Substitutions in a nanobody against Arabidopsis glycosyltransferase family protein 64 C3

The starting design is a nanobody (VHH) that sets its three CDR loops and part of its framework against helices and loops of glycosyltransferase family protein 64 C3 from Arabidopsis thaliana. All structures and binding outcomes here are computed, not measured.

Target sequence: DPDPCDATNQREFQKLRSDQITVLINGYSEYRIPLLQTIVASYSSSSIVSSILVLWGNPSTPDQLLDQLYQNLTQYSPGSASISLIQQSSSSLNARFLPRSSVDTRAVLICDDDVEIDQRSLEFAFSVWKSNPDRLVGTFVRSHGFDLQGKEWIYTVHPDKYSIVLTKFMMMKQDYLFEYSCKGGVEMEEMRMIVDQMRNCEDILMNFVAADRLRAGPIMVGAERVRDWGDARNEEVEERVRDVGLSSRRVEHRKRRGNCIREFHRVMGKMPLMYSYGKVVNSVGEQGLCRKAGKLVFCDRD

Starting nanobody: QVQLQESGGGLVQPGGSLRLSCAASGFTFSDYWMSWVRQAPEKGLEWVSDISGSGGYTYYKDSVKGRFTVSRDNAKNTLYLQMNSLKPEDAAQYYCARELYYDSSGEGYFDYRGQGTQVTVSS

The predicted pose of the binder on its target:
């Protein structure tokens, strides 16, 4: 368990694999293990996935259950991706972004244990990332905003712009793991402590890190099929994934994440988040609907 | 081993008050956000209030804001809910729960909760 921030563990970008990605997926709840196993199997079936690191963050989970989970992950997952189960040394959400010497790919995919995405959309996201390797690339986005009445930064959704990619699906340059966990001195230490105090917002902090370093916003990509099993608003969500009372927390959730944005702004003394506009989709030639001979058809279709 | 034990429920008239307590053991209490959730008959769990590990941040469901106050005494490892101006719709089994984290979809994870304490309003 060597020091993840030892400079000898940071590999030169050009020597890392360019044709594949490493998936870093969090697991916490024993009740979500069947879903986690399904999601890992899905990623392992893709030829662009080199390895999958399941980061287990619940320190109360018995070793026997973890041993069984590992056996199931390797036995029931197709493909050639290597699969590792790593029991985190701490329950800190910051630990999901620790650099790891076993990661040998230029790109990492940070994801949660409750979102599935189809293989073509995964490959498309990787293609977009390869063209923009310094940007965060993801399928779920949110925004910061400034509330003029309250005179404060807030966490929100805008209909036409965004600035934050969620860890539901966040593809990035592996160097950002090092930037988040090991750089930035006392300011980053304080912001990581805020994540620990809030037990929330590590994804927002990563967006601050990337925006500050790059001076550009993230990129949203479209997906042909995505299932978000953790969002209670979806009709296909299994009943054990969501209790009904938790839906009343969405306003509170936004207030807590807004508080994180305000605290990060205070510590940095600036707002590095930048807006991006538009979603990248893997569709060519279909540009809206036109009326031809009394029918609605795609305009650029002959 | 993590243990949470609620107490302080009972029968109260509309407009009355109750103070619920939750005794915590088996973990570093001050490191965790704690929540009150409740369940009325034939309804699912409903979130009521949160409080940060230090007690510096508190959040409330709109329908209880101004009437309920969450607090904690970290020296006694105890979480409290002061409930004033109680209404019949507040009647439920009340649980304290330890929050592990929020995920990005807005779902909180509670890894432990107690057995609950019953609050009955009217008759």
């Amino acid at each position: 368990d060597p020091d993840p921030c030892d400079a000898t563990n940071q590999r030169e970008f050009q020597k890392l694999r360019s044709d594949q990605i490493t998936v870093l997926i969090n697991g916490y709840s024993e009740y979500r293990i069947p879903l986690l196993q399904t999601i890992v199997a899905s990623y392992s079936s893709s030829s662009i996935v080199s390895s999958i690191l399941v980061l287990w963050g619940n320190p109360s989970t018995p070793d026997q259950l973890l041993d069984q989970l590992y056996q199931n992950l390797t036995q029931y997952s197709p493909g050639s991706a290597s699969i590792s189960l790593i029991q985190q040394s701490s329950s800190s959400l910051n630990a999901r972004f620790l650099p790891r010497s076993s990661v040998d790919t230029r790109a990492v995919l940070i994801c949660d244990d409750d979102v599935e995405i189809d293989q073509r959309s995964l490959e498309f996201a990787f293609s977009v990332w390869k063209s923009n390797p310094d940007r965060l690339v993801g399928t779920f986005v949110r925004s910061h905003g400034f509330d003029l009445q309250g005179k404060e930064w807030i966490y929100t959704v805008h209909p036409d712009k965004y600035s934050i990619v969620l860890t539901k699906f966040m593809m990035m340059k592996q160097d950002y793991l090092f930037e988040y966990s090991c750089k930035g001195g006392v300011e980053m230490e304080e912001m990581r402590m805020i994540v620990d105090q809030m037990r929330n917002c590590e994804d927002i902090l990563m967006n601050f890190v990337a925006a500050d370093r790059l001076r550009a916003g993230p990129i949203m990509v479209g997906a042909e099929r995505v299932r978000d099993w953790g969002d209670a608003r979806n009709e296909e969500v299994e009943e054990r994934v969501r209790d009904v009372g938790l839906s009343s927390r969405r306003v509170e959730h936004r207030k807590r994440r807004g508080n994180c944005i305000r605290e990060f702004h205070r510590v940095m003394g600036k707002m590095p988040l930048m807006y991006s506009y538009g979603k990248v989709v893997n569709s060519v030639g279909e540009q809206g609907l036109c009326r031809k001979a009394g029918k609605l058809v795609f305009c650029d279709r002959d | 081993q993590v243990q949470l034990q609620e107490s302080g429920g009972g029968l109260v008239q509309p407009g009355g008050s109750l103070r619920l307590s939750c005794a915590a053991s088996g973990f570093t209490f001050s490191d965790y956000w704690m929540s009150w959730v409740r369940q009325a008959p034939e309804k699912g769990l409903e979130w009521v209030s949160d409080i940060s590990g230090s007690g510096g941040y508190t959040y409330y469901k709109d329908s209880v804001k101004g009437r309920f106050t969450v607090s904690r005494d970290n020296a006694k490892n105890t979480l409290y809910l002061q409930m004033n101006s109680l209404k019949p719709e507040d009647a439920a089994q009340y649980y304290c729960a330890r929050e592990l984290y929020y995920d990005s979809s807005g779902e909180g994870y509670f890894d432990y909760r107690g057995q609950g304490t019953q609050v009955t309003v009217s008759s």

Numbering runs sequentially along each chain, not by an antibody scheme. In CDR1, W33 lies against target M198, R199 and R256. D50 in CDR2 and E99 in CDR3 form salt bridges with target R249 and R256, while CDR3 extends toward target D112 and D114. Each mutant is built from and compared with the working design, the best so far. Substitutions are always in the binder.

Q: D50 pairs with target R249 and R256, Y59 rests on target E252, K255 and R256, and F110 on target L246 and R249. What follows from D50->R, Y59->D and F110->L?

A: A large predicted loss, so the starting design stays. No reliable pose emerges. Placing arginine beside the target's arginines plausibly causes repulsion, but the substitutions cannot be judged separately.

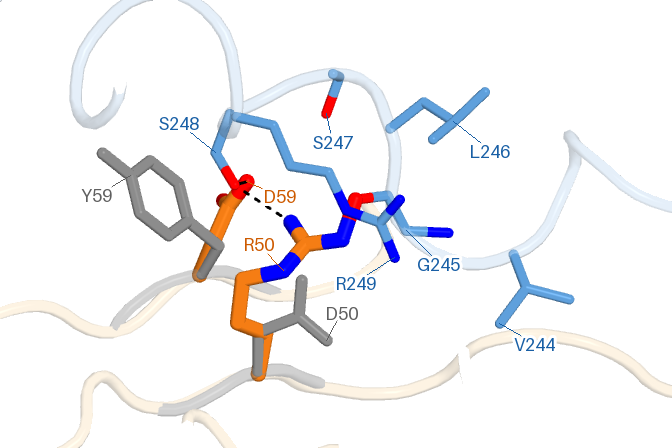
D50->R and Y59->D near target V244 through R249, with old side chains in gray overlaid on the new pose, new ones in orange and target residues in blue. The close-ups each come from a single predicted structure, whose polar contacts are dashed; only those that persist from model to model count as bonds in the text.

Q: Framework Q82 has no lasting contact. In CDR3, the S105 backbone hydrogen-bonds to target R250, and G106 grazes target R250 and H253. How do Q82->L, S105->G and G106->S fare?

A: Predicted binding is about the same, and the mutant is set aside. The pose shifts, with G105 only brushing target residues such as L166 and R257, and S106 skimming target D112 and D114. Neither gains a firm partner, nor does L82.

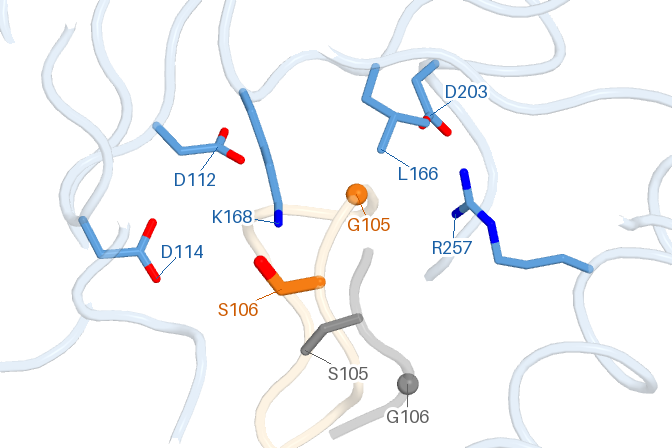
S105->G and G106->S with target D112, D114, L166, K168, D203 and R257.

Q: Framework E42, A75 and R113 make no steady contact, and G106 only a faint one. What do E42->G, A75->V, G106->K and R113->W do?

A: They are predicted to boost binding, and this becomes the working design. In a shifted pose, K106 forms a salt bridge with target E202 and hydrogen-bonds to target T167 and H253, although target R96 and R257 are close. W113 leans on target R240 and V241, and binder D62 now pairs with target K255. G42 and V75 remain without partners. Either the lysine or the tryptophan could explain the gain.

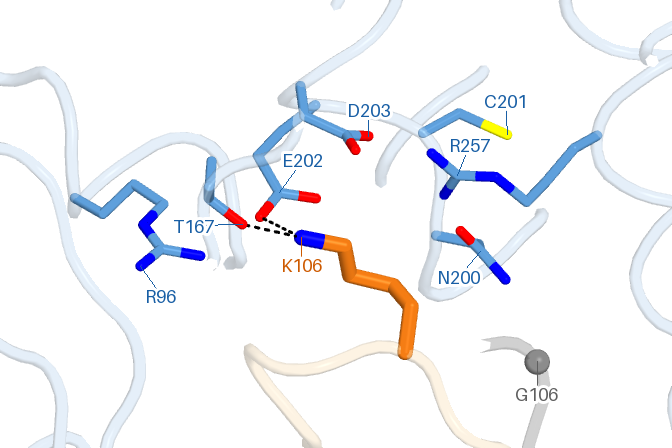
G106->K with target R96, T167, N200, E202 and R257.

Q: W33 lies on target M198, R199 and R256 and hydrogen-bonds to the target's Q197 backbone. Y57 touches target Q197 and M198, and K106 pairs with target E202. What about W33->I, Y57->D and K106->L?

A: This mutant is predicted to diminish binding greatly and is discarded. It cannot be placed with confidence. Removing aromatic surfaces along with a salt bridge probably costs too much, though each one's share is unknown.

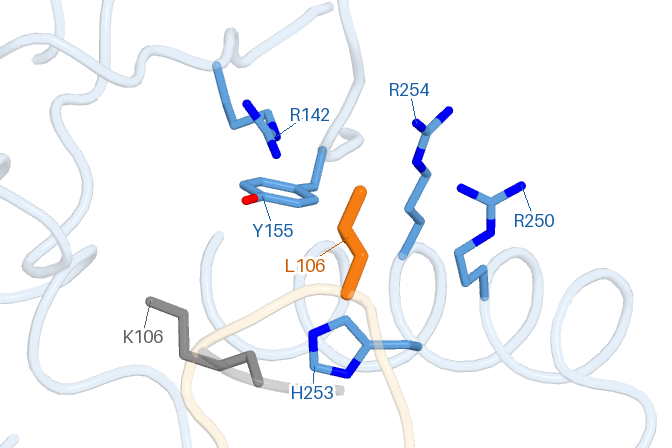
K106->L with target R142, Y155, R250, H253 and R254.

Q: K106 engages target T167, N200, E202 and H253. What happens with the reversion K106->G alone?

A: The result is a predicted loss, so K106 stays. Glycine merely grazes target H253, and the pose moves. This isolates a contribution from the lysine, likely because its long, positive side chain reaches acidic groups that glycine cannot.

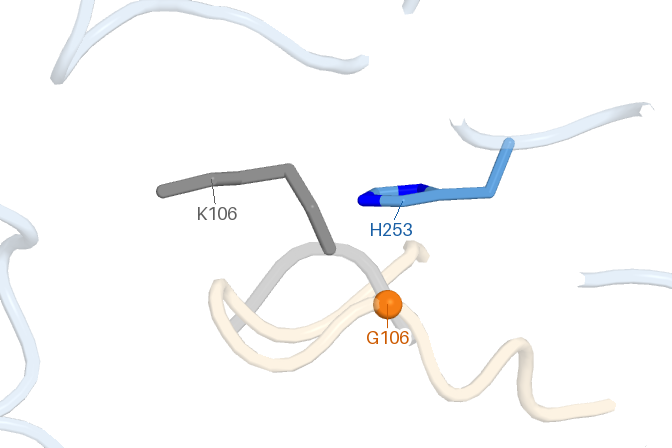
K106->G beside target H253.

Q: In CDR3, Y101 sits against target S91 and R199, while D103 lightly touches target R32 and L93. How do Y101->F and D103->G compare?

A: The prediction hardly moves, and neither is kept. As the pose shifts, F101 retains the tyrosine's partners and adds target Y28, while G103 makes only glancing contacts. The lost hydroxyl and carboxylate both appear dispensable here.

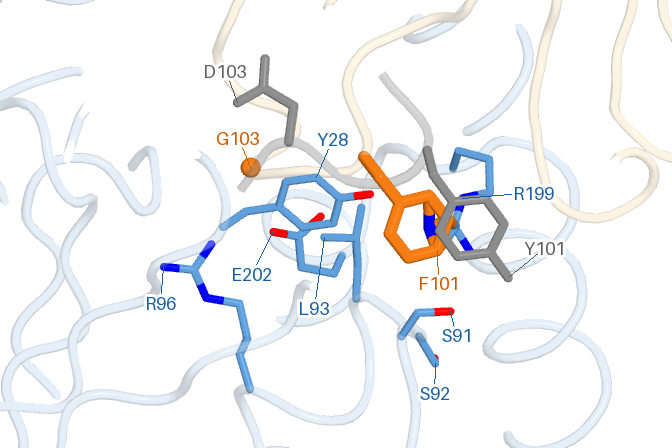
Y101->F and D103->G with target Y28, S91, L93, R96, R199 and E202.

Q: D103 is barely engaged, S104 rests on target N26, and S105 skims target R32, D112 and D114. What comes of D103->G, S104->G and S105->D?

A: A predicted gain, and all three enter the working design. The pose adjusts, and D105 forms salt bridges with target R142 and R257 and hydrogen bonds with target Y155 and H253. The G104 backbone bonds to target E202 and R257. The flexible glycines may let the loop steer its aspartate into this basic patch, but no substitution can take sole credit.

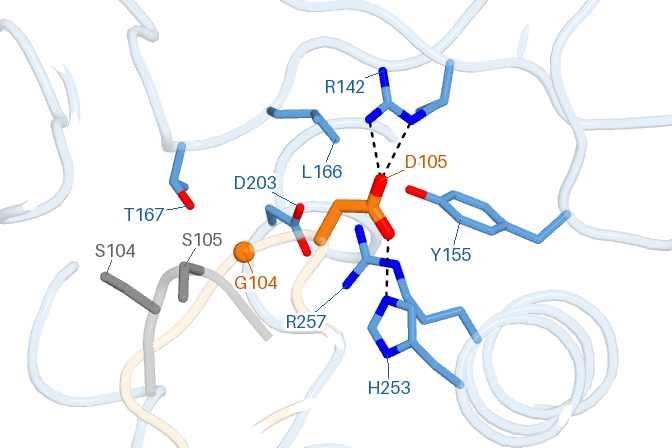
S104->G and S105->D with target R142, Y155, L166, H253 and R257.

Q: Y102 hydrogen-bonds to target N26 and R32 and touches target Y28 and D113. Y109, also in CDR3, covers target V241 and V244. What is the effect of Y102->E and Y109->W?

A: Predicted binding holds level, so the working design stands. E102 gains a salt bridge with target R32 but sits near target D113, so attraction and repulsion may cancel. W109 moves onto target Y31.

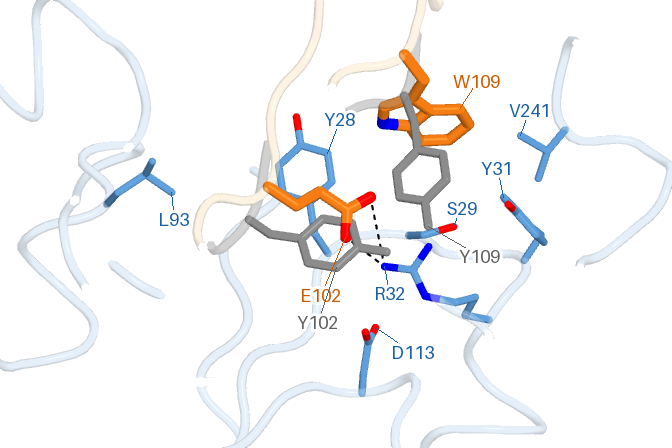
Y102->E and Y109->W with target Y28, Y31, R32, D113 and V241.

Q: Framework L45 touches target D243. Y101 now lies on target R199 and R256 and hydrogen-bonds to target R249 and R256. What do L45->R and Y101->F bring?

A: No appreciable predicted change, and they are not adopted. R45 pairs with target D243 and bonds backbone to backbone with target G245 and L246, while F101 meets target R199 and N200. Some CDR1 contacts with target M198 and R199 disappear, perhaps offsetting these additions.

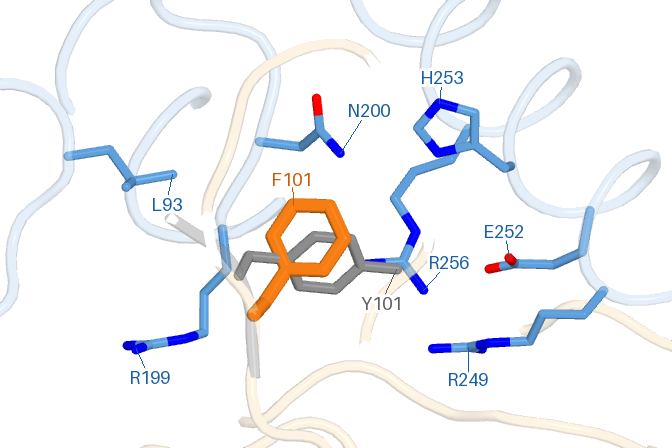
Y101->F with target R199, N200, R249 and R256.

Q: W33 holds target Q197, M198, R199 and R256, and D50 bridges target R249 and R256. How does a mutant with W33->E and D50->W do?

A: It suffers a large predicted loss and is dropped. E33 forms a salt bridge with target R199 but lacks the tryptophan's hydrogen bonds to the target backbone and its broad packing. W50 touches target R256 without balancing its charge. The site seems to prefer the ring at 33 and the acid at 50, although either substitution could dominate.

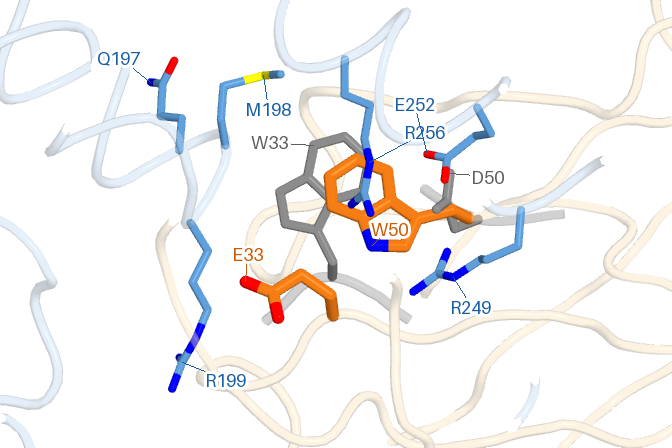
W33->E and D50->W with target Q197, M198, R199, R249, E252 and R256.

Q: Y59 in CDR2 lies along target E252, K255 and R256 and hydrogen-bonds to target N259. What does Y59->F do?

A: Removing the hydroxyl is predicted to boost binding, and F59 joins the working design. The ring sits against target K255, R256 and N259. Nearby, binder Y57 gains a hydrogen bond to target E263, while binder D50 loses its bridge to target R249. Packing against the long lysine and arginine side chains probably matters more here than the hydroxyl's bond.

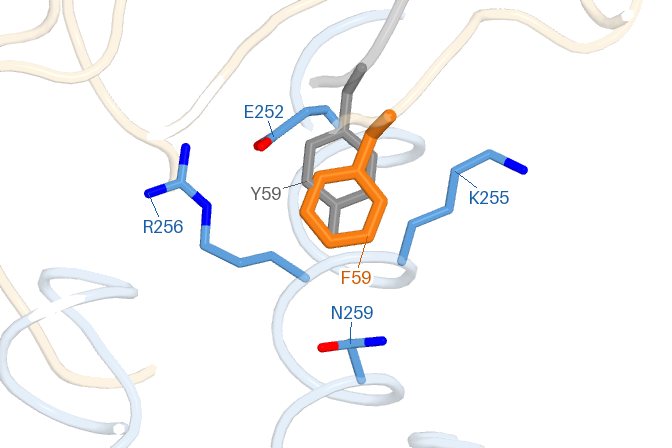
Y59->F with target E252, K255, R256 and N259.

Q: L45 now shares a backbone hydrogen bond with target G245, framework E89 has no steady partner, and Y109 grazes target R249. What results from L45->R, E89->D and Y109->W?

A: The predicted effect is neutral, and the working design is unchanged. R45 adds contacts with target D243 and V244, W109 meets target R240, and D89 stays unengaged. Binder E107 loses its salt bridge with target R250, which may balance the additions.

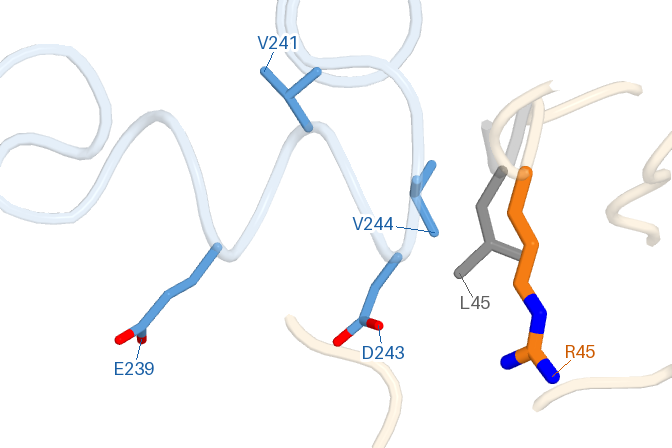
L45->R with target E239, V241, D243 and V244.

Q: L45 bonds to target G245, and Y101 now touches target Y28, L93 and R199 and bonds to the target's S91 backbone. How do L45->R and Y101->F behave with F59 present?

A: They leave predicted binding much as it was and are not carried forward. R45 adds backbone bonding to target S247, while F101 keeps only target R199, apparently an even trade.

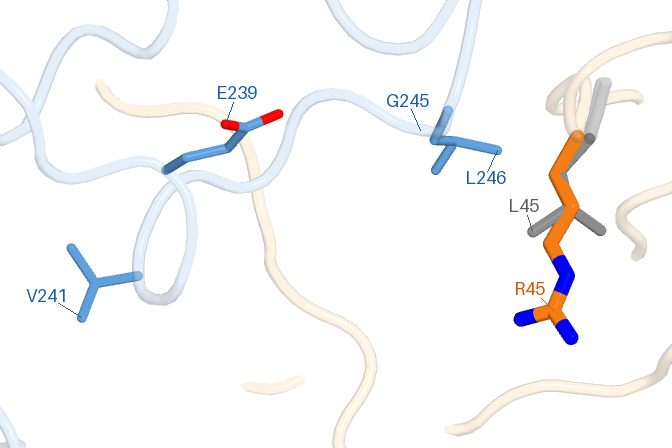
L45->R with target E239, V241, G245 and L246.

Q: With L45 at target G245, Y101 around target Y28 and R199, and Y109 just reaching target R249, what happens when L45->R, Y101->F and Y109->W are combined?

A: Neither a gain nor a loss is predicted, so the working design remains. R45 bonds to the backbone of target R240 but approaches its positive charge. F101 lies on target R199 and R256, and W109 on target V237 and E238. These positions change partners from mutant to mutant, suggesting that their side chains are not specific anchors.

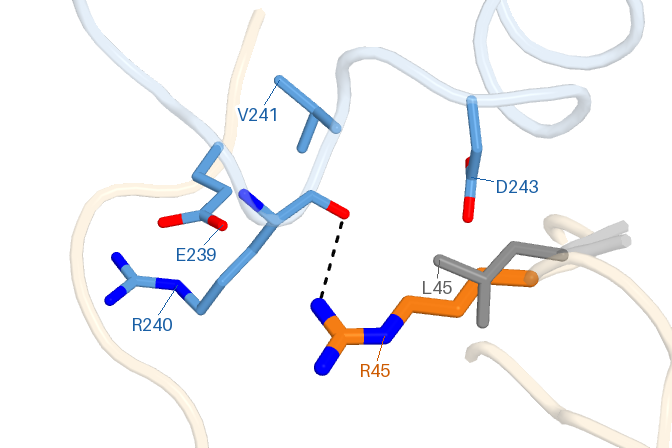
L45->R with target E239, R240, V241 and D243.

The best design overall carries E42->G, Y59->F, A75->V, D103->G, S104->G, S105->D, G106->K and R113->W. It shows a large predicted gain over the start, and its interface is modelled with confidence.

Final nanobody: QVQLQESGGGLVQPGGSLRLSCAASGFTFSDYWMSWVRQAPGKGLEWVSDISGSGGYTFYKDSVKGRFTVSRDNVKNTLYLQMNSLKPEDAAQYYCARELYYGGDKEGYFDYWGQGTQVTVSS

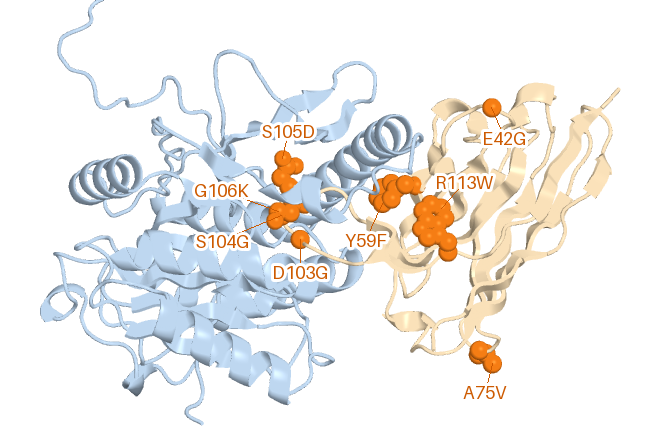
The final complex, with the target in pale blue, the binder in pale orange and side chains that differ from the start as orange spheres.

The predictions favor a CDR3 that matches the target's mixed charges. Lysine at 106 helps in its own right and, in the final pose, pairs with target D112 and D114. Aspartate at 105, favored together with glycines at 103 and 104, meets target R142 and R257. Elsewhere they favor aromatic packing: W33 and Y57 around target M198, and phenylalanine over tyrosine at 59. The acids D50 and E99 complement target R256.

The predictions argue against the combinations that replace the rings at binder positions 33, 57 or 59 with acidic or aliphatic side chains, or put a bulky or positive residue at 50. The substitutions tried at 45, 101, 102 and 109 rearrange contacts without predicted benefit, so a new salt bridge or hydrogen bond alone is a poor reason to keep one.